# Recognition of a DUF2188 domain by a minibinder

The target is a DUF2188 domain-containing protein from Hyphomicrobiales.

Target sequence: MSKGQHVVPSGGRWSVRSAGAKRASGTFATQEEAIADARQRARRQGTELYIHGRDGRIRERNTYTGRDPYPPKG

Starting minibinder: HRSRRELIREFLEQLEDQDDDIMVLRTSPYAARIALRIIRRFARENGDVTVNLTPEGGEAFIFIHASSVEVLNRLIRNLRRRFRRLLQ

Folding the sequences together gives this model.
């Protein structure tokens, strides 16, 4: 079952992780960098992106389809 | 129709020691309410933990941020112990 991608505060940095994960998938200096990484992951997996504030509350939720018939430009 | 016992077991299976001082769990409202009580009691006694719960559909996300990895894993072991007791 998909658990979504979460952008969470981690010390003075920002981490990307799925719910229940033992460790972060990535850790970044800014929230903006973490959001970019998490969005890419959520799009690939066709799942939700949850963005937490510094207090841990979810402030934004975005949903992505798992159907992308055309790979990214690259 | 998942039973209370199944919901407790499913939550318990997620309670692994962490490598970070942050944990996000997705679980049933039933398990979340029990867990939240335990976490808040732990936080009151130590002042070392922040917890937030966000409903999502028929489930809930629990965000936990402890002062250290060691404190978080102490809390996780406490949660594991208490939830095991509920299965007896």
């Amino acid at each position: 079952m998909s658990k979504g991608q979460h952008v969470v505060p981690s010390g003075g940095r920002w981490s990307v992780r799925s719910a229940g994960a033992k460790r972060a998938s990535g850790t970044f200096a800014t929230q903006e960098e973490a959001i970019a990484d998490a969005r890419q992951r959520a799009r690939r997996q066709g799942t939700e992106l949850y963005i937490h504030g510094r207090d841990g509350r979810i402030r934004e939720r975005n949903t992505y389809t798992g159907r992308d018939p055309y790979p990214p430009k690259g | 129709h998942r039973s209370r016992r199944e919901l407790i077991r499913e939550f318990l299976e997620q309670l692994e020691d962490q490598d970070d001082d942050i944990m996000v769990l997705r679980t049933s409202p039933y398990a979340a309410r029990i867990a939240l009580r335990i976490i808040r009691r732990f936080a009151r006694e130590n002042g070392d933990v922040t917890v937030n719960l966000t409903p999502e559909g028929g489930e809930a996300f629990i965000f936990i941020h402890a002062s250290s990895v060691e404190v978080l894993n102490r809390l996780i072991r406490n949660l594991r112990r208490r939830f095991r007791r509920l299965l007896q």

All structures and binding effects described here are computed, not measured.

## The binder's sheet and the loop leading into it

The first candidate carries Phe61Tyr, on the binder's third strand, and the replacement is predicted to be neutral. Phe61 rests against target His6, Ala19, Tyr50 and Ile58. Tyrosine loses the Ala19 contact and adds a hydrogen bond to Tyr50, while binder Glu56 gives up its own bond to that residue. The exchanges may roughly cancel. The parent sequence, meaning the best design so far, remains the starting one.

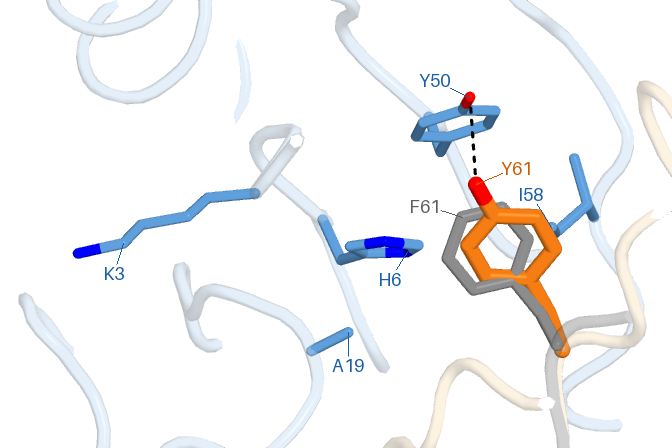
Phe61Tyr beside target His6, Ala19, Tyr50 and Ile58, with the old side chain gray, the new one orange and target residues blue. Dashes in these pictures mark polar contacts in a single prediction; a bond that most other predictions lack is treated as absent in the text.

With Asp20Phe in the loop and Asn52Gln on the second strand, predicted binding is weaker. In the parent sequence, Asp20 forms a salt bridge with target Arg17 and a hydrogen bond to the Ala24 backbone, while Asn52 bonds to the target's Asp55 backbone. Phenylalanine can supply neither of the aspartate's interactions, but the candidate cannot be placed reliably on the target, and either replacement could be responsible.

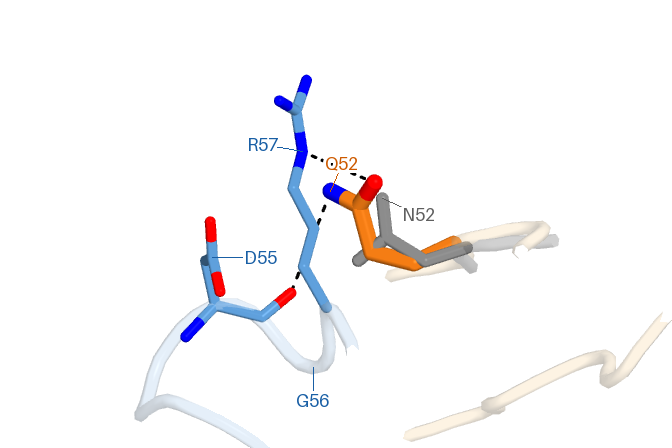
Asn52Gln near target Asp55, Gly56 and Arg57.

Thr50Lys, also on the second strand, leaves computed binding about the same. Threonine only grazes target Asp55, and lysine finds no lasting partner despite that nearby negative charge. The position appears peripheral, and the threonine stays.

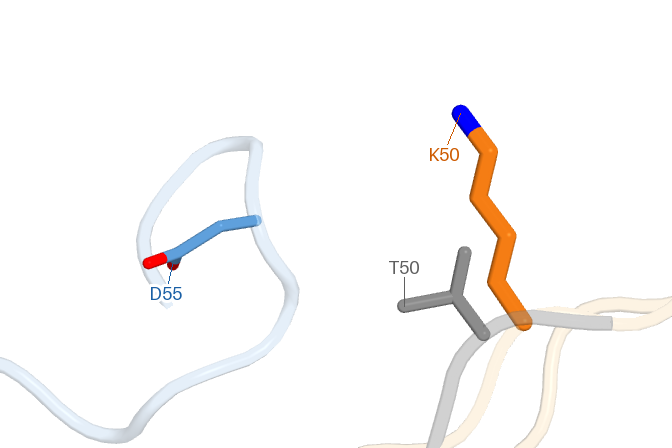
Thr50Lys near target Asp55.

## The first and third strands

Ile22Arg, on the binder's first strand, is predicted to be deleterious. Isoleucine lies across target Val8, Pro9 and Ser10. Arginine keeps the latter two contacts and bonds to the Pro9 backbone, but leaves Val8. It also brings a positive charge near target Arg17, a plausible further cost.

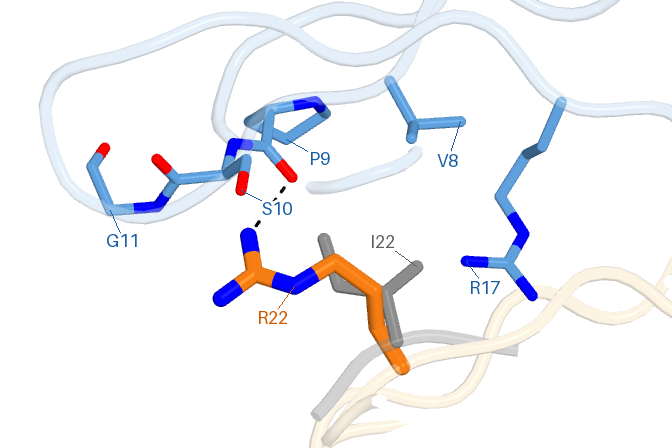
Ile22Arg with target Val8, Pro9, Ser10 and Arg17.

When the same position receives Ile22Tyr, computed binding goes down. The ring touches target Val8 and Arg17, and the hydroxyl bonds to Ser15, but Pro9 and Ser10 are abandoned. Binder Phe63 also loses touch with target His52. A new hydrogen bond seems insufficient to pay for this rearrangement, and the parent sequence keeps Ile22.

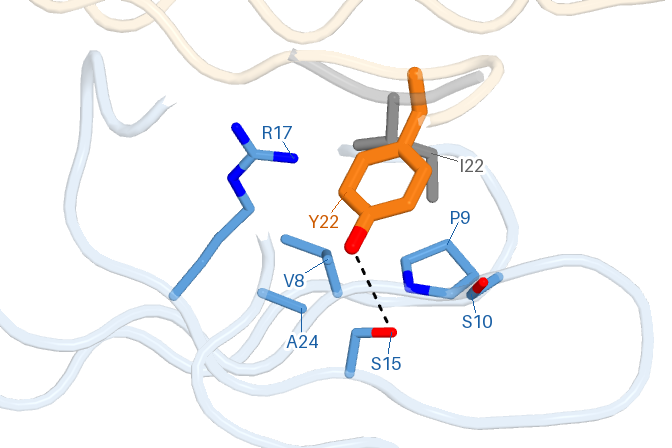
Ile22Tyr among target Val8, Pro9, Ser10, Ser15 and Arg17.

For Phe61Leu, predicted binding is weaker. No dependable bound arrangement emerges, so leucine's contacts are unknown. Since tyrosine is tolerated here, the patch formed by target His6, Tyr50 and Ile58 probably needs the broad, flat face of an aromatic ring, which a smaller, branched side chain cannot offer.

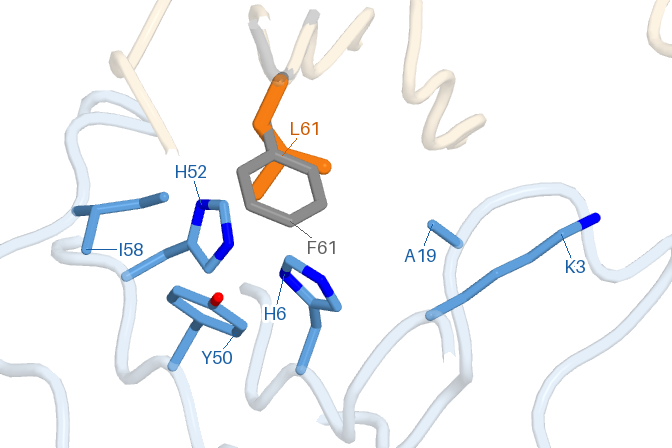
Phe61Leu, laid onto the parent's pose, with target His6, Ala19, Tyr50 and Ile58.

The next candidate combines Leu25Tyr and Phe63Gln, and computed binding goes down. Leu25, on the first strand, is only marginally in contact, and tyrosine makes no persistent contact there. On the third strand, Phe63 covers target Val8, Pro9, His52 and Gly56, whereas glutamine retains only His52 and Gly56. Uncovering nonpolar surface is a likely cost, although the replacements are not tested separately.

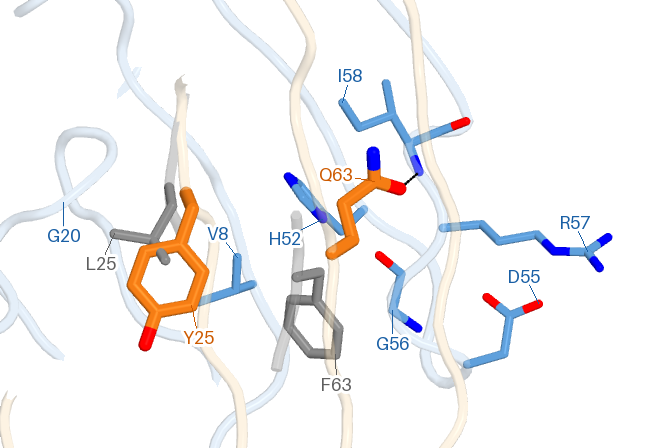
Phe63Gln and Leu25Tyr, with target Val8, Gly20, His52 and Gly56.

## The second strand, the acidic loop and the aromatic site

Thr54Tyr, on the binder's second strand, is predicted to be deleterious. Both the threonine and the tyrosine lean on target Ile58, so the larger side chain gains no new partner. No contact is lost, and the contacts alone do not explain the decline.

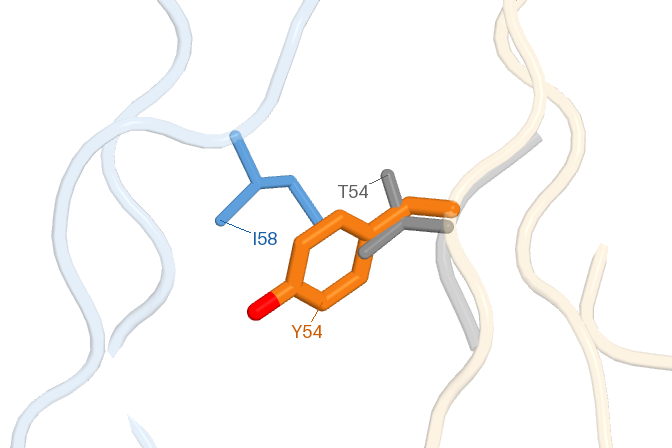
Thr54Tyr beside target Ile58.

In the binder's loop, Glu16Asn is predicted to be neutral. Glutamate merely brushes target Lys22, and asparagine has no stable contact. This charge appears to contribute little in the present parent sequence, which is retained.

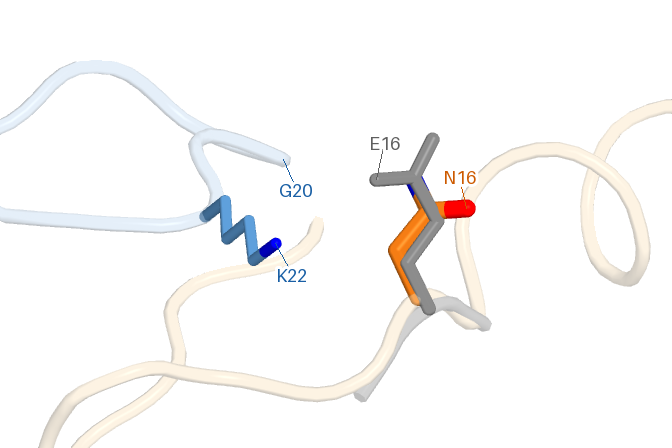
Glu16Asn near target Gly20 and Lys22.

With Asp20Tyr, predicted binding is weaker. Tyrosine settles against target Ala24 and bonds to Thr27, but the aspartate's salt bridge to Arg17 and its bond to the Ala24 backbone are gone. Neighbouring binder Asp19 also loses its backbone hydrogen bond with target Lys22 and its packing against Arg23. The small acid seems to hold the loop against this basic stretch of the target.

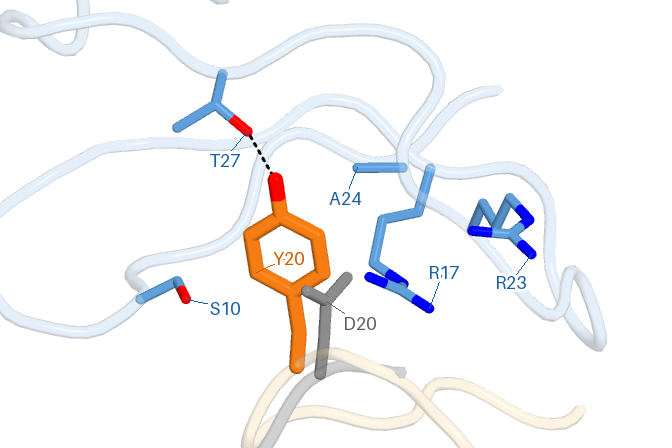
Asp20Tyr with target Arg17, Arg23, Ala24 and Thr27.

Pairing Asp21Ile with Phe61Ser makes computed binding go down sharply. The candidate has no trustworthy placement on the target. Asp21, in the loop, has only a glancing contact with target Ser10, whereas serine at binder position 61 removes an entire ring from the interface. The missing ring is the likelier cause, given the leucine result, but Asp21Ile may contribute.

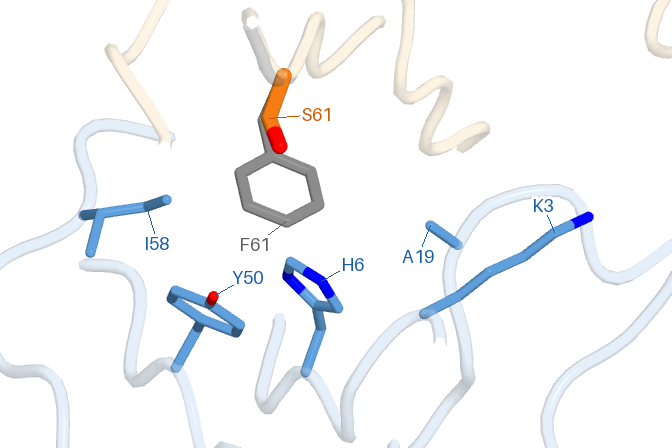
Phe61Ser, superimposed on the parent's pose, with target His6, Ala19, Tyr50 and Ile58.

Thr54Trp is predicted to be deleterious. Like threonine and tyrosine, tryptophan touches only target Ile58. The contacts again give no clear reason, though the two aromatic replacements together suggest that bulk is poorly accommodated here.

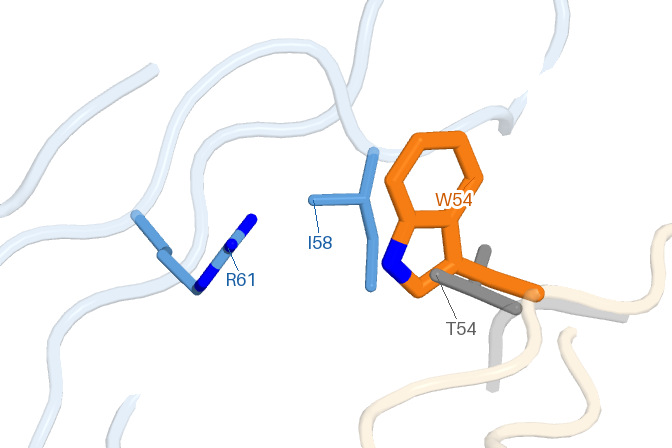
Thr54Trp near target Ile58 and Arg61.

For the candidate with Arg26Lys and Phe61Glu, predicted binding is weaker. The first-strand arginine bonds to the backbone of target Ser2, while lysine only skims Gly20. Glutamate leaves target His6, Tyr50 and Ile58, keeping Ala19 and bonding to the Gly20 backbone. The binder shifts as a whole, and its Gln18 and Asp19 lose contacts with target Lys22. Loss of the ring may drive the shift, but the two effects cannot be separated.

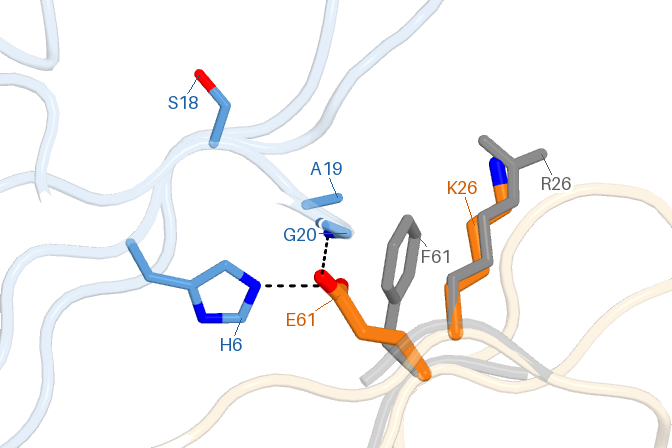
Phe61Glu and Arg26Lys near target His6, Ala19 and Gly20, with the old binder laid onto the new pose.

Computed binding goes down with Gln18Asp. This loop glutamine hydrogen-bonds to target Arg17 and lies against Lys22. Aspartate forms a salt bridge with Arg17, and binder Glu16 gains one with target Lys22. However, binder Asp19 loses its backbone bond to Lys22 and its packing against Arg23, as it does with Asp20Tyr. Extra charge pairs apparently do not make up for a poorly seated loop.

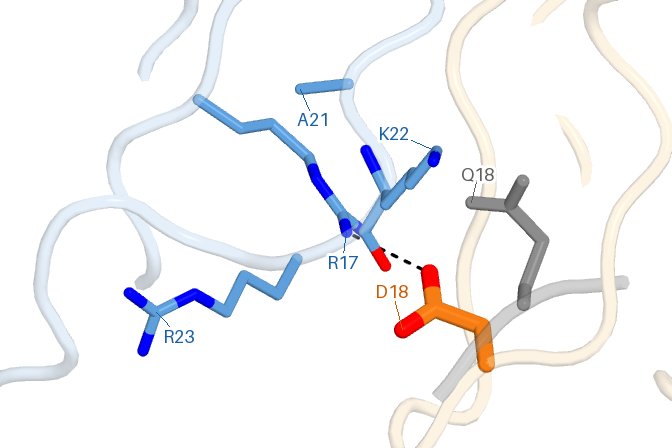
Gln18Asp with target Arg17, Lys22 and Arg23.

Together, Thr54Ala and Glu56Asp are predicted to be deleterious. Alanine still touches target Ile58. Glu56, further along the second strand, lies against target Tyr50 and Arg61, forming a hydrogen bond with the former and a salt bridge with the latter. The shorter aspartate keeps only the hydrogen bond, and binder Asp19 again loses its backbone bond. Reduced reach may matter, though neither replacement is isolated. The starting design is still the parent sequence.

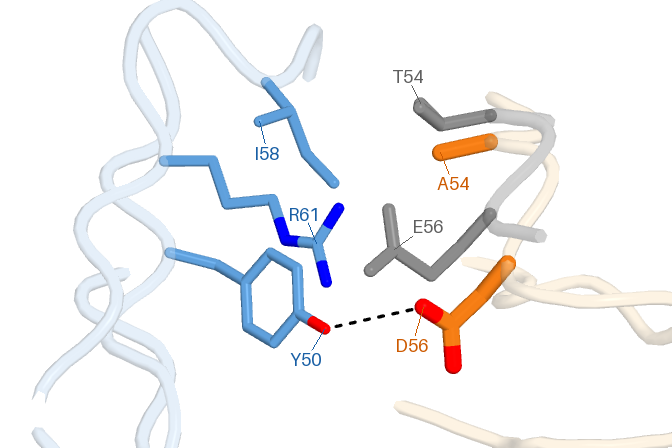
Glu56Asp and Thr54Ala beside target Tyr50, Ile58 and Arg61.

## The surfaces around target Arg17 and Ile58

With Ile22Glu and Phe63Leu, predicted binding is much stronger. Glutamate trades the isoleucine's packing for hydrogen bonds to target Ser10 and Ser15 and a salt bridge with Arg17, to which its backbone also bonds. A carboxylate suits these hydroxyl and guanidinium donors in a way that arginine and tyrosine do not. Leu63 keeps target Val8 and Gly56 covered while releasing Pro9 and His52.

Elsewhere, binder Asp20 gains a backbone bond with target Lys22, while binder Gln18 loosens its hold and Glu56 loses its bond to target Tyr50. The polar network is an attractive explanation, but the gain belongs to the pair. Both replacements enter the parent sequence.

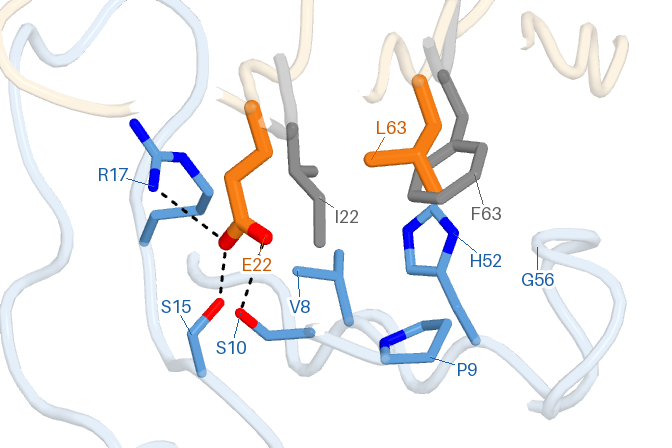
Ile22Glu and Phe63Leu with target Val8, Pro9, Ser10, Ser15, Arg17 and Gly56.

When Asp20Tyr and Thr54Tyr are introduced into this parent sequence, computed binding goes down steeply. Asp20 now engages target Arg17, Lys22, Arg23 and Ala24, and Thr54 bonds to the backbone of target Ile58 as well as touching that residue. The candidate's own contacts cannot be assigned with confidence. Each replacement is unfavorable alone in the starting design, so both probably contribute.

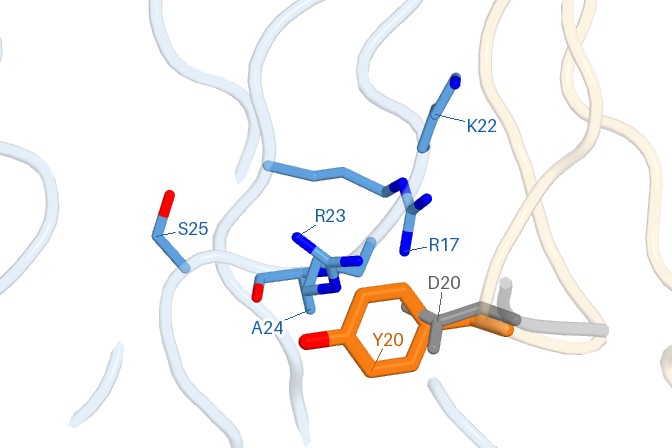
Asp20Tyr, laid onto the parent's pose, with target Arg17, Lys22, Arg23 and Ala24.

Glu56Met is predicted to be beneficial. In the parent sequence, the glutamate contacts only target Arg61, through packing and a salt bridge. Methionine gives up the charge pair but spreads across target Tyr50, Ile58 and Arg61. Covering this largely nonpolar surface with a long, flexible side chain is probably worth more than a salt bridge that competes with water. Met56 is carried forward.

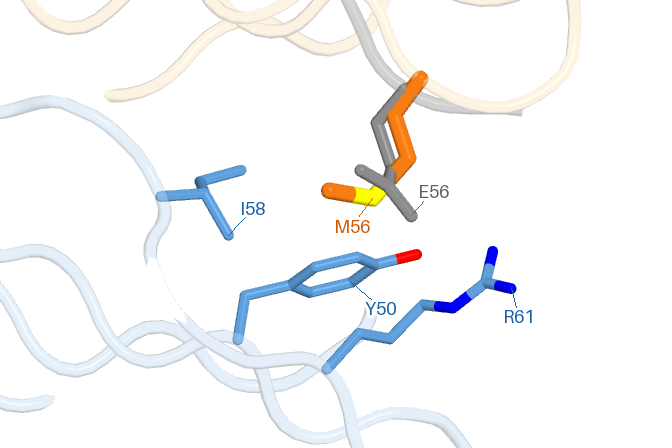
Glu56Met against target Tyr50, Ile58 and Arg61.

With Gln18Val and Thr54Gln, predicted binding is weaker. Valine rests against target Lys22, where Gln18 now makes only faint contact, but binder Asp19 loses its packing against that lysine. Gln54 reproduces both of the threonine's interactions with target Ile58. These modest changes do not clearly account for the result, and neither replacement is kept.

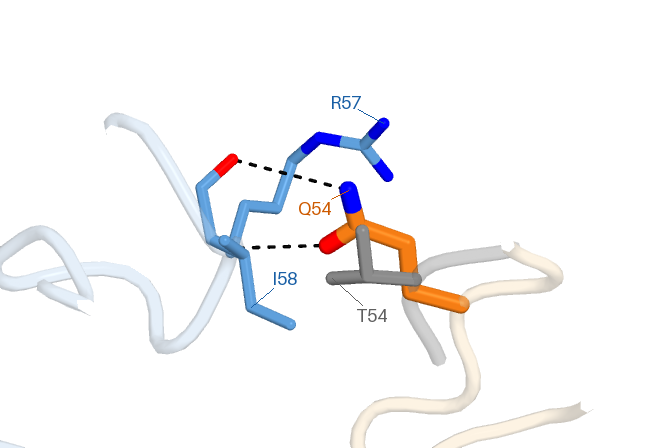
Thr54Gln beside target Arg57 and Ile58.

## What the target asks of a binder

The best design carries Ile22Glu, Glu56Met and Phe63Leu, and its predicted binding is much stronger than that of the starting design, with a confidently modelled interface.

Final sequence: HRSRRELIREFLEQLEDQDDDEMVLRTSPYAARIALRIIRRFARENGDVTVNLTPMGGEAFILIHASSVEVLNRLIRNLRRRFRRLLQ

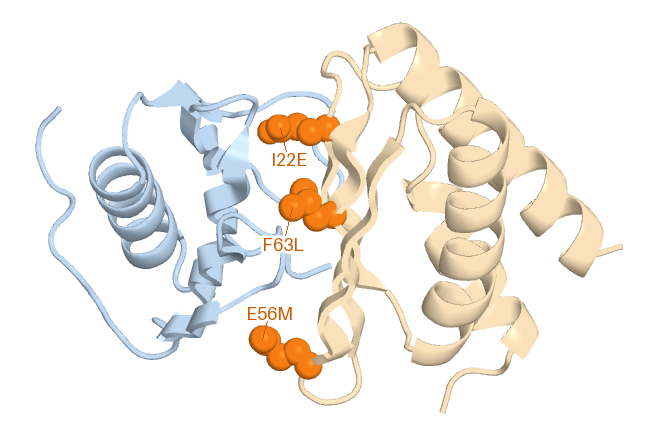
The final complex, with the target pale blue, the binder pale orange and side chains that differ from the start as orange spheres.

The predictions favor a binder with an acidic region and a nonpolar one. Binder Asp19 and Asp20 meet the target's Arg17, Lys22 and Arg23 through both charge pairs and backbone hydrogen bonds. Beside them, binder Glu22, favored in combination with Leu63, engages target Ser10, Ser15 and Arg17.

The nonpolar region calls for an aromatic ring at binder position 61, phenylalanine or tyrosine, over target His6, Tyr50 and Ile58. Methionine at 56 extends that cover, and leucine at 63 suffices against target Val8. Binder Thr54 is best left in place beside target Ile58. Binder Val24 and Asn52, which bond to the target's backbone, persist in the final interface, although neither is varied alone.

The predictions disfavor losing the ring at binder position 61, placing aromatic bulk at 20 or 54, putting arginine or tyrosine at 22, and adding charge pairs at the expense of the loop's backbone contacts.